Designing a nanobody against FliW

How can a binder cover greasy side chains while also suiting the charges beside them? This site on the flagellar assembly protein FliW, from an unclassified Curtobacterium, poses that problem, mixing leucines and valines with histidines, aspartates and an arginine. Every structure and binding change described here is computed, not measured.

Target: MTTTALTFPTPIAGLSPLRDYTLAPVPDTDGVYALQSVDRPEIRFHILNAATHIPAYQPLPNTDDLDVFVIVTAQRGHDRLHVNLLAPIVVNRTAGTAEQVILPDPDRYPLDVPLTDLIAA

Starting nanobody: QVQLVESGGGLVQAGDSLRLSCAASGRTLSGLLMGWFRQAPGKERERVASIVLFLGFTDYADSVKGRFTISRDNAKRTLYLQMNTLKPEDTAVYYCAAFESRENQYWGQGTQVTVSS

The two are predicted to dock like this:
């Protein structure tokens, strides 16, 4: 995957009114990307391609033409990295658009899962 | 492919220190995570320490926190485990592992660590 321009028609939760982002691959990784705001470049975070890293994570129907990503978070007061399985980012590469989808089942799709537990369980 | 080779194991006394090394060879690893795992006889393999490569965040099993330190030297393609204040319950075969993804992983052959009381 190469660097891609993305538009969020609905801003990511907590990041209103930011809608325009770049999605760039992280060097020397597979399926790890930096998502960075065009208008406020200090807003930058990492996301993981779910098909690459968590292939059993299929929370949405009918995603054949879509890429599903999960946000990597560093929590205050914790040394461990986590991922957000509750609110994935869904990318339509053909349209150049993305949206954050908040899933209905936080017990099944936790907000806050240690990355190591997902990858090296 | 990627090959991992552990070294630095041995027989030591309780309270001693050891440093394990894990040398990577072959193609450049597109790695998300590396870690040290251990397996004592009759027990399941457990995660000891891990490091997320692109951000450097570490994670430790509760039983080794404050005694063990994971680190890496990218120039030498080597992962380390510094083991201080060793206890007999640390006796195990220690394995180095690298994860490009959950389903694409590489493991070393293991190195024995034996801690006598």
């Amino acid at each position: 995957m190469t660097t891609t321009a993305l538009t969020f028609p609905t801003p990511i939760a907590g990041l209103s009114p930011l809608r325009d982002y770049t999605l760039a691959p992280v060097p020397d990784t597979d399926g790890v990307y930096a998502l960075q705001s065009v208008d406020r470049p200090e807003i930058r975070f990492h996301i993981l391609n779910a098909a690459t890293h968590i292939p059993a994570y299929q929370p949405l129907p009918n995603t054949d033409d879509l890429d599903v990503f999960v946000i990597v978070t560093a929590q205050r007061g914790h040394d461990r990295l986590h991922v957000n399985l509750l609110a994935p980012i869904v990318v339509n590469r053909t349209a150049g658009t993305a949206e954050q989808v908040i899933l209905p089942d936080p017990d099944r799709y936790p907000l806050d899962v240690p990355l190591t537990d997902l990858i090296a369980a | 492919q990627v090959q991992l080779v552990e070294s630095g194991g041995g027989l030591v006394q309780a309270g001693d220190s050891l440093r394990l090394s894990c040398a990577a060879s072959g193609r450049t690893l597109s790695g998300l995570l590396m870690g040290w795992f251990r397996q004592a006889p009759g027990k399941e393999r457990e995660r000891v320490a891990s490091i997320v490569l692109f951000l450097g965040f570490t994670d430790y099993a509760d039983s080794v926190k404050g005694r063990f330190t994971i680190s890496r030297d990218n120039a030498k393609r080597t992962l380390y485990l510094q083991m201080n204040t060793l206890k007999p319950e640390d006796t195990a075969v220690y394995y180095c592992a690298a994860f490009e993804s959950r389903e694409n992983q590489y493991w070393g052959q293991g190195t024995q660590v034996t801690v006598s009381s």

Numbering runs sequentially along each chain, without antibody conventions. Swaps are always in the nanobody, and each variant is compared with the parent sequence, the best design so far.

How does E100R, in CDR3, change binding? Prediction: it boosts binding. E100 sits near the target's D30, acid against acid. Arginine turns that likely repulsion into a salt bridge, and a backbone hydrogen bond forms with target H53. E100R joins the parent sequence.

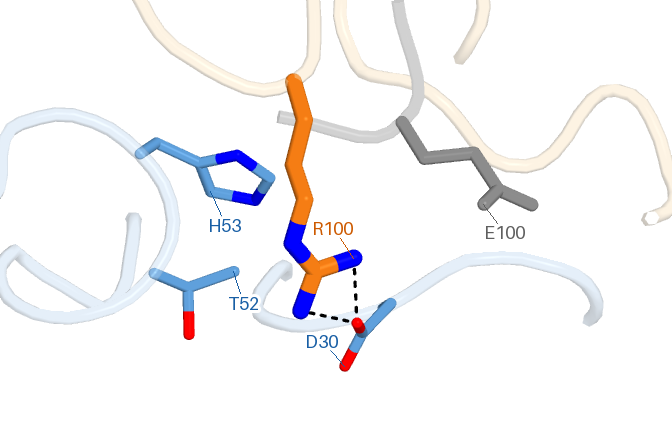
E100R beside target D30, T52 and H53, with the old side chain gray, the new one orange and target residues blue. The close-ups each come from a single predicted structure, whose polar contacts are dashed; the text goes by what most predictions agree on, which may be fewer bonds.

In which direction does F99I, also in CDR3, shift affinity? Prediction: downward. Both side chains rest against target I119 and A120, so the contacts say little, though the broad ring may cover them better. F99 stays.

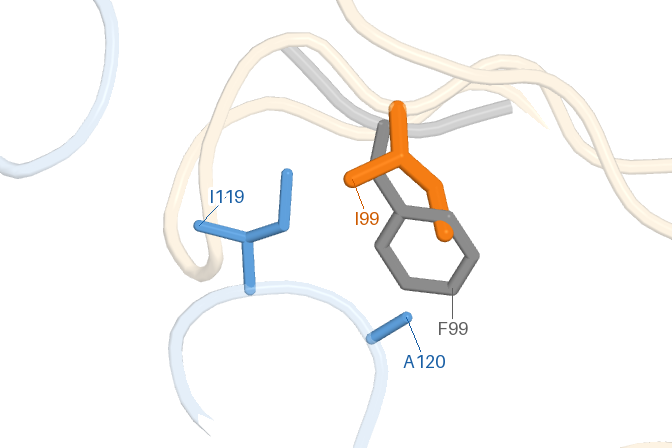
F99I with target I119 and A120.

If we introduce S50K+F57Y in CDR2, should the binder improve? Prediction: no, expect a steep decline. S50 only grazes target T116, whereas lysine hydrogen-bonds to it and forms a salt bridge with target D79. Tyrosine keeps target L81 and trades A74 for R80. Elsewhere, the binder's V52 and D59 lose packing contacts. Attractive new bonds do not guarantee a better interface, and both swaps are dropped.

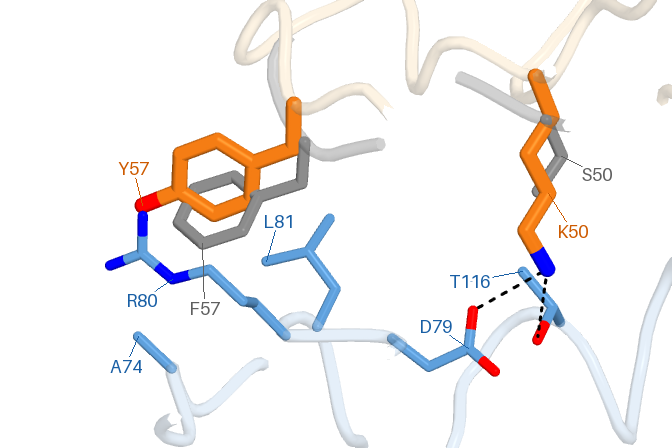
S50K+F57Y with target A74, D79, R80, L81 and T116.

Which way does binding move with L55Y+S101R, in CDR2 and CDR3? Prediction: sharply downward. In the parent, L55 touches target L81, and S101 lies against target H53 and P55. The variant has no reliable pose, so crowding by either larger residue is only a guess. The parent stands.

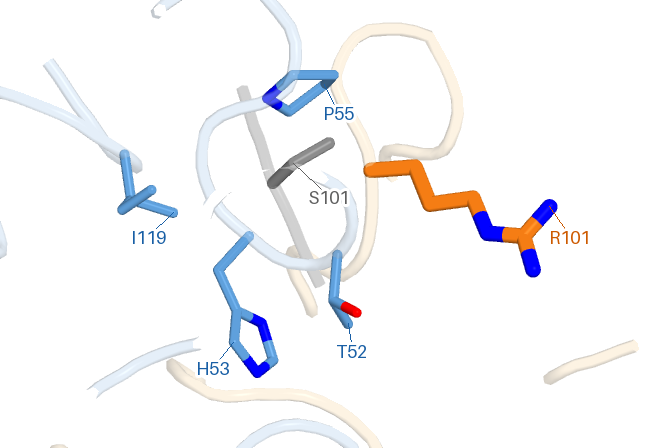
S101R laid onto the parent's pose, with target T52, H53, P55 and I119.

Is L55A affinity-enhancing, affinity-reducing or neutral? Prediction: about neutral. Alanine hardly reaches target L81, suggesting that the leucine's contact adds little, although a salt bridge gained between framework R47 and target D117 could mask a loss. L55 remains in the parent.

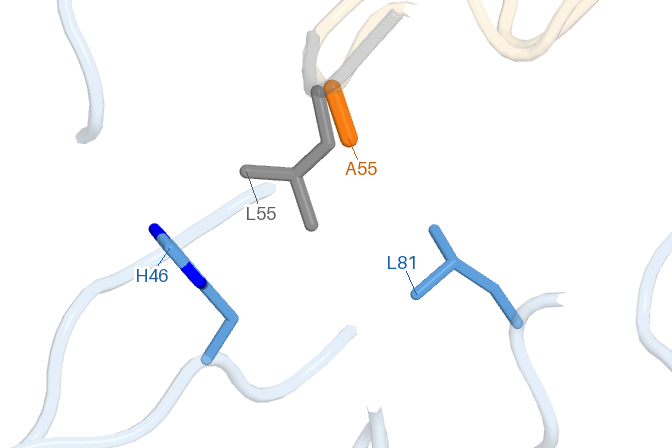
L55A with target H46 and L81.

What does L55Y+S101G do to binding? Prediction: it erodes binding severely. Again no dependable pose emerges. Tyrosine at 55 has now fared badly alongside both a large and a tiny residue at 101, which casts suspicion on it. Yet both variants also remove the serine beside target H53 and P55, so the cause stays open. Neither swap is kept.

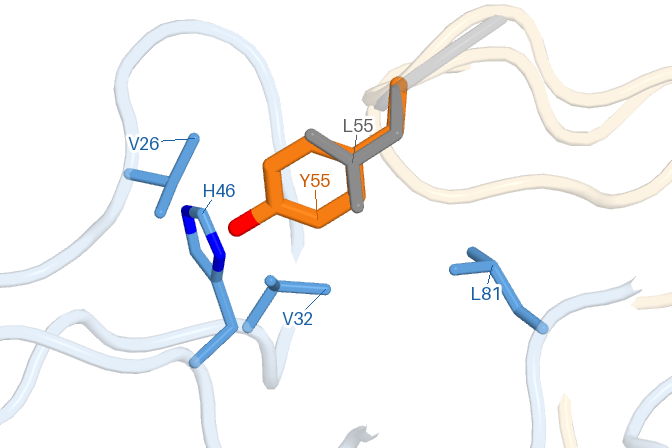
L55Y laid onto the parent's pose, with target V26, V32, H46 and L81.

Where does R100S+S101Q take affinity? Prediction: far downward, with no settled pose. Serine cannot reproduce the salt bridge from R100 to target D30, and glutamine needs more room beside target H53 and P55. Either could matter, and the parent is unchanged.

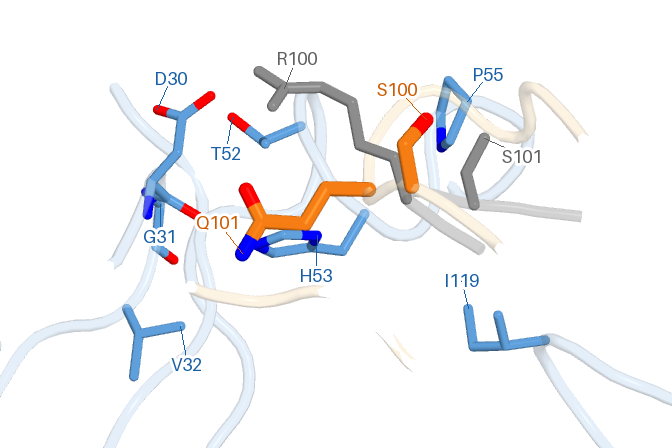
R100S+S101Q laid onto the parent's pose, with target D30, V32, T52, H53 and P55 among the residues shown.

Should we expect L32Y+F57L, in CDR1 and CDR2, to help? Prediction: no, expect a large decline. The parent's L32 nestles among target L48, H53, L115 and I119, while F57 covers target A74 and L81. Tyrosine may fit poorly in that mostly oily cluster, but the variant's placement is too uncertain to tell. Both swaps are set aside.

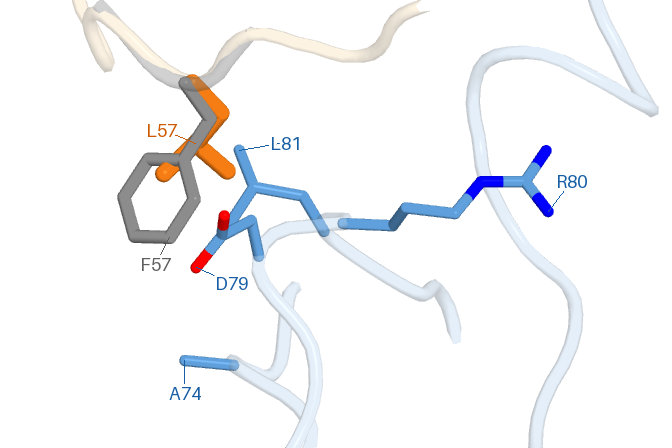
F57L laid onto the parent's pose, with target A74, D79, R80 and L81.

Which direction does binding take with F57I+S101I? Prediction: steeply downward. Branched, oily side chains replace the ring on target A74 and L81 and the serine by target H53 and P55. With no trustworthy pose, their effects cannot be separated, and the parent is retained.

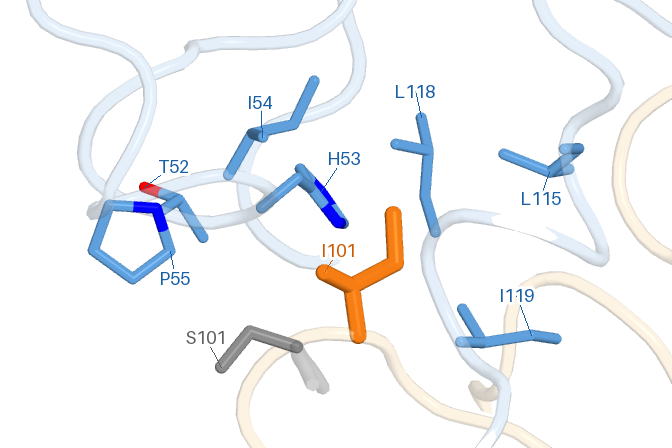
S101I with nearby target residues, including T52, H53, P55 and I119.

How would you classify S101A: enhancing, reducing or neutral? Prediction: affinity-reducing. Serine fits against target H53 and P55, but alanine merely brushes T52 and H53. The binder's L32 also loses target L48 and L115. Since only a hydroxyl is removed, that small polar group may help seat the loop. S101 stays.

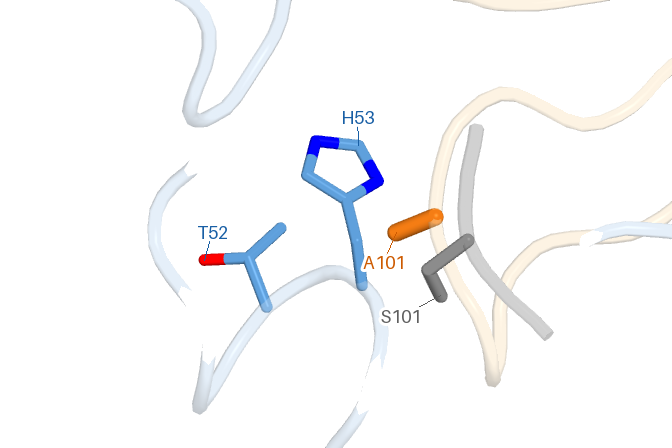
S101A with target T52 and H53, the parent laid onto the variant's pose.

How does F99K affect binding? Prediction: it erodes binding greatly. The ring covers target I119 and A120, whereas lysine scarcely meets I119. A flexible, charged chain is probably a poor cover for this nonpolar patch, and it costs more than isoleucine does. F99 is kept.

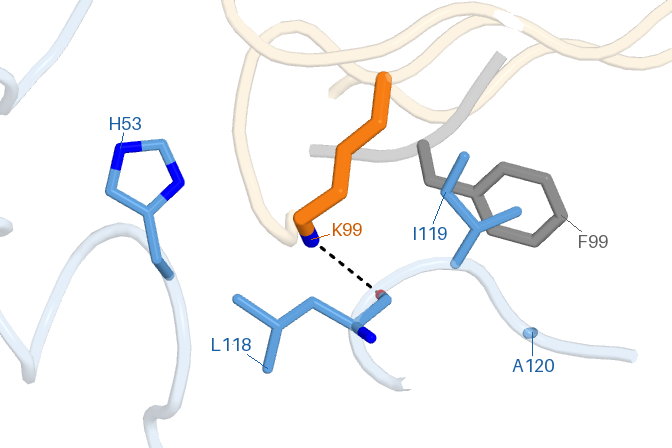
F99K with target H53, L118, I119 and A120.

Which way does F54L, in CDR2, shift affinity? Prediction: strongly downward. F54 lies on target strand residues V32, H46, L48 and V72. Leucine keeps three of these and exchanges L48 for L81. So modest a change hardly explains the drop, though a flat ring may suit this surface better. The swap is discarded.

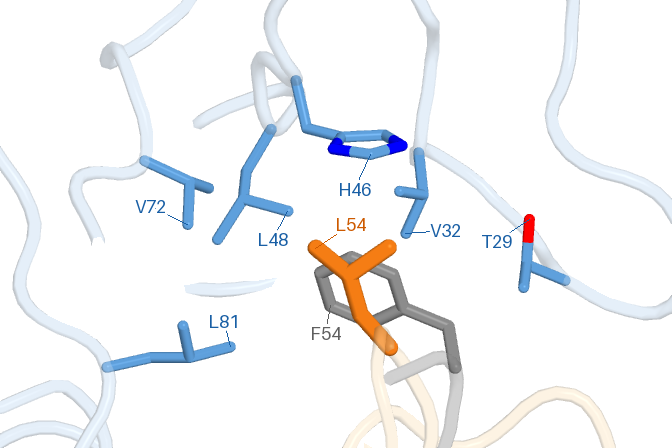
F54L with target T29, V32, H46, L48, V72 and L81.

Would L29S+F57T, in CDR1 and CDR2, improve the binder? Prediction: yes, improvement is expected. L29 has no lasting target contact, while serine lightly touches target D30. Threonine gives up target A74 but holds L81. Small polar residues may suit these spots near the target's charged loops, though neither swap can claim the credit alone. Both enter the parent sequence.

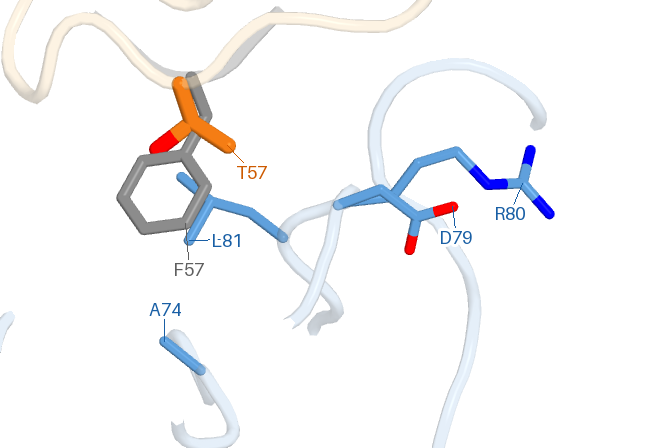
F57T with target A74, D79, R80 and L81.

Where does binding go with S50E+F99V? Prediction: far downward. The pose shifts, and both new residues meet target L118. Glutamate, replacing a serine that skims target T116, brings negative charge near target D117. Valine loses the ring's hold on target I119 and A120. Repulsion and lost coverage are both plausible causes, and neither swap is carried forward.

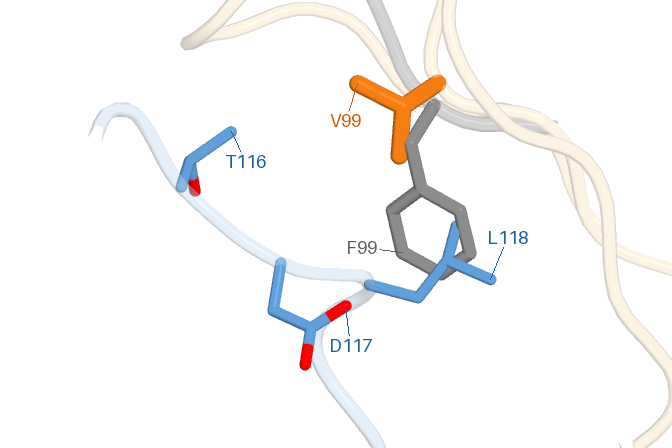
F99V with target T116, D117 and L118, the parent laid onto the variant's pose.

Does L33I+L55F, in CDR1 and CDR2, enhance affinity, reduce it or leave it alone? Prediction: it enhances affinity. L33 touches only target T116, while isoleucine also reaches L115, I119 and A120. At binder position 55, phenylalanine extends the contact from target L81 to V32, H46 and V72. Framework R47 gains a salt bridge with target D117 and a hydrogen bond to the A120 backbone. Broader nonpolar coverage probably helps, and there is evidently room for a ring at 55 in this variant. Both swaps join the parent.

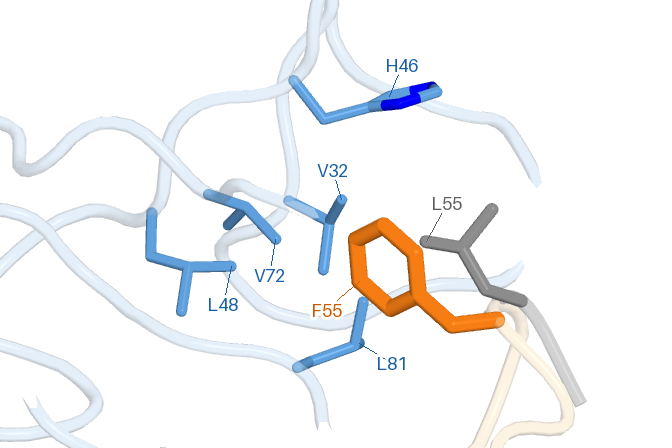
L55F with target V32, H46, L48, V72 and L81.

What happens to binding with S30I+N104T, in CDR1 and CDR3? Prediction: it stays about the same. Neither position makes a persistent target contact before or after, which probably explains the indifference. The parent stands.

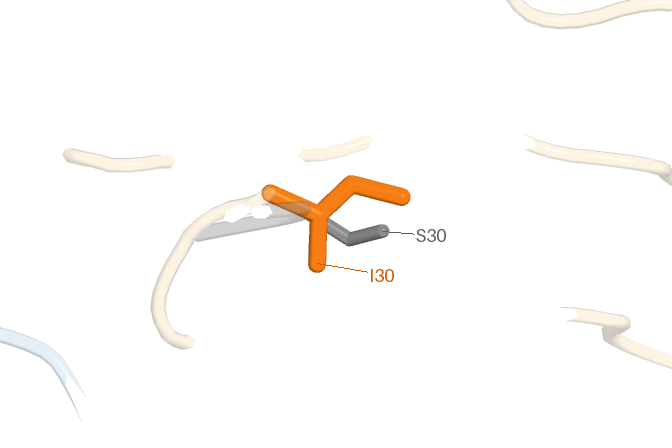
S30I, with no target residue close enough to be drawn.

The best design overall carries L29S+L33I+L55F+F57T+E100R. It has a confidently modelled interface and is predicted to bind far better than the starting nanobody.

Final nanobody: QVQLVESGGGLVQAGDSLRLSCAASGRTSSGLIMGWFRQAPGKERERVASIVLFFGTTDYADSVKGRFTISRDNAKRTLYLQMNTLKPEDTAVYYCAAFRSRENQYWGQGTQVTVSS

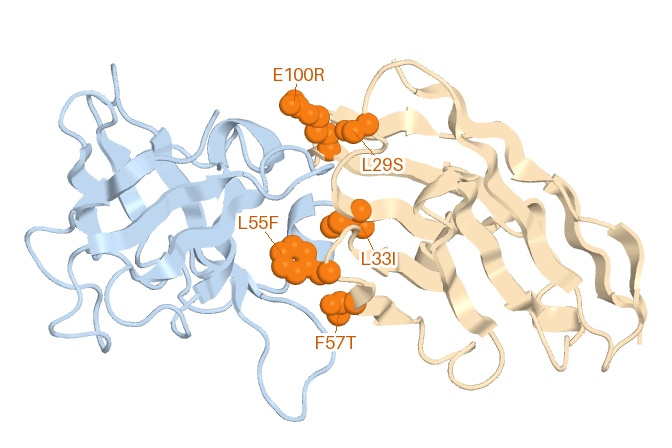
The final complex, with the target pale blue, the binder pale orange and the changed side chains as orange spheres.

What, then, does FliW want from a binder? The predictions favor nonpolar cover on two patches. The binder's F54 and F55 spread over the target surface around V32 and H46, with F55 reaching V72 and L81. The binder's L32, I33 and F99 share the patch around target L115, I119 and A120. Phenylalanine is preferred at 54 and 99, while the support for I33 and F55 comes from their joint change.

Around those patches, the predictions favor complementary charges and small polar residues. R100 pairs with target D30, and the untested R47 and D59 pair with target D117 and R80. Serine at 101 does better than alanine beside target H53 and P55. S29, which hydrogen-bonds to target D30 in the final model, and T57, on target R80 and L81, are favored as a pair.

The predictions argue against an acid at binder position 100, replacing the rings at 54 or 99 with the aliphatic or charged residues tried, and removing the hydroxyl at 101. A charge at 50 and tyrosine at 32, 55 or 57 also deserve caution, though each appears only in double swaps, where the blame cannot be assigned.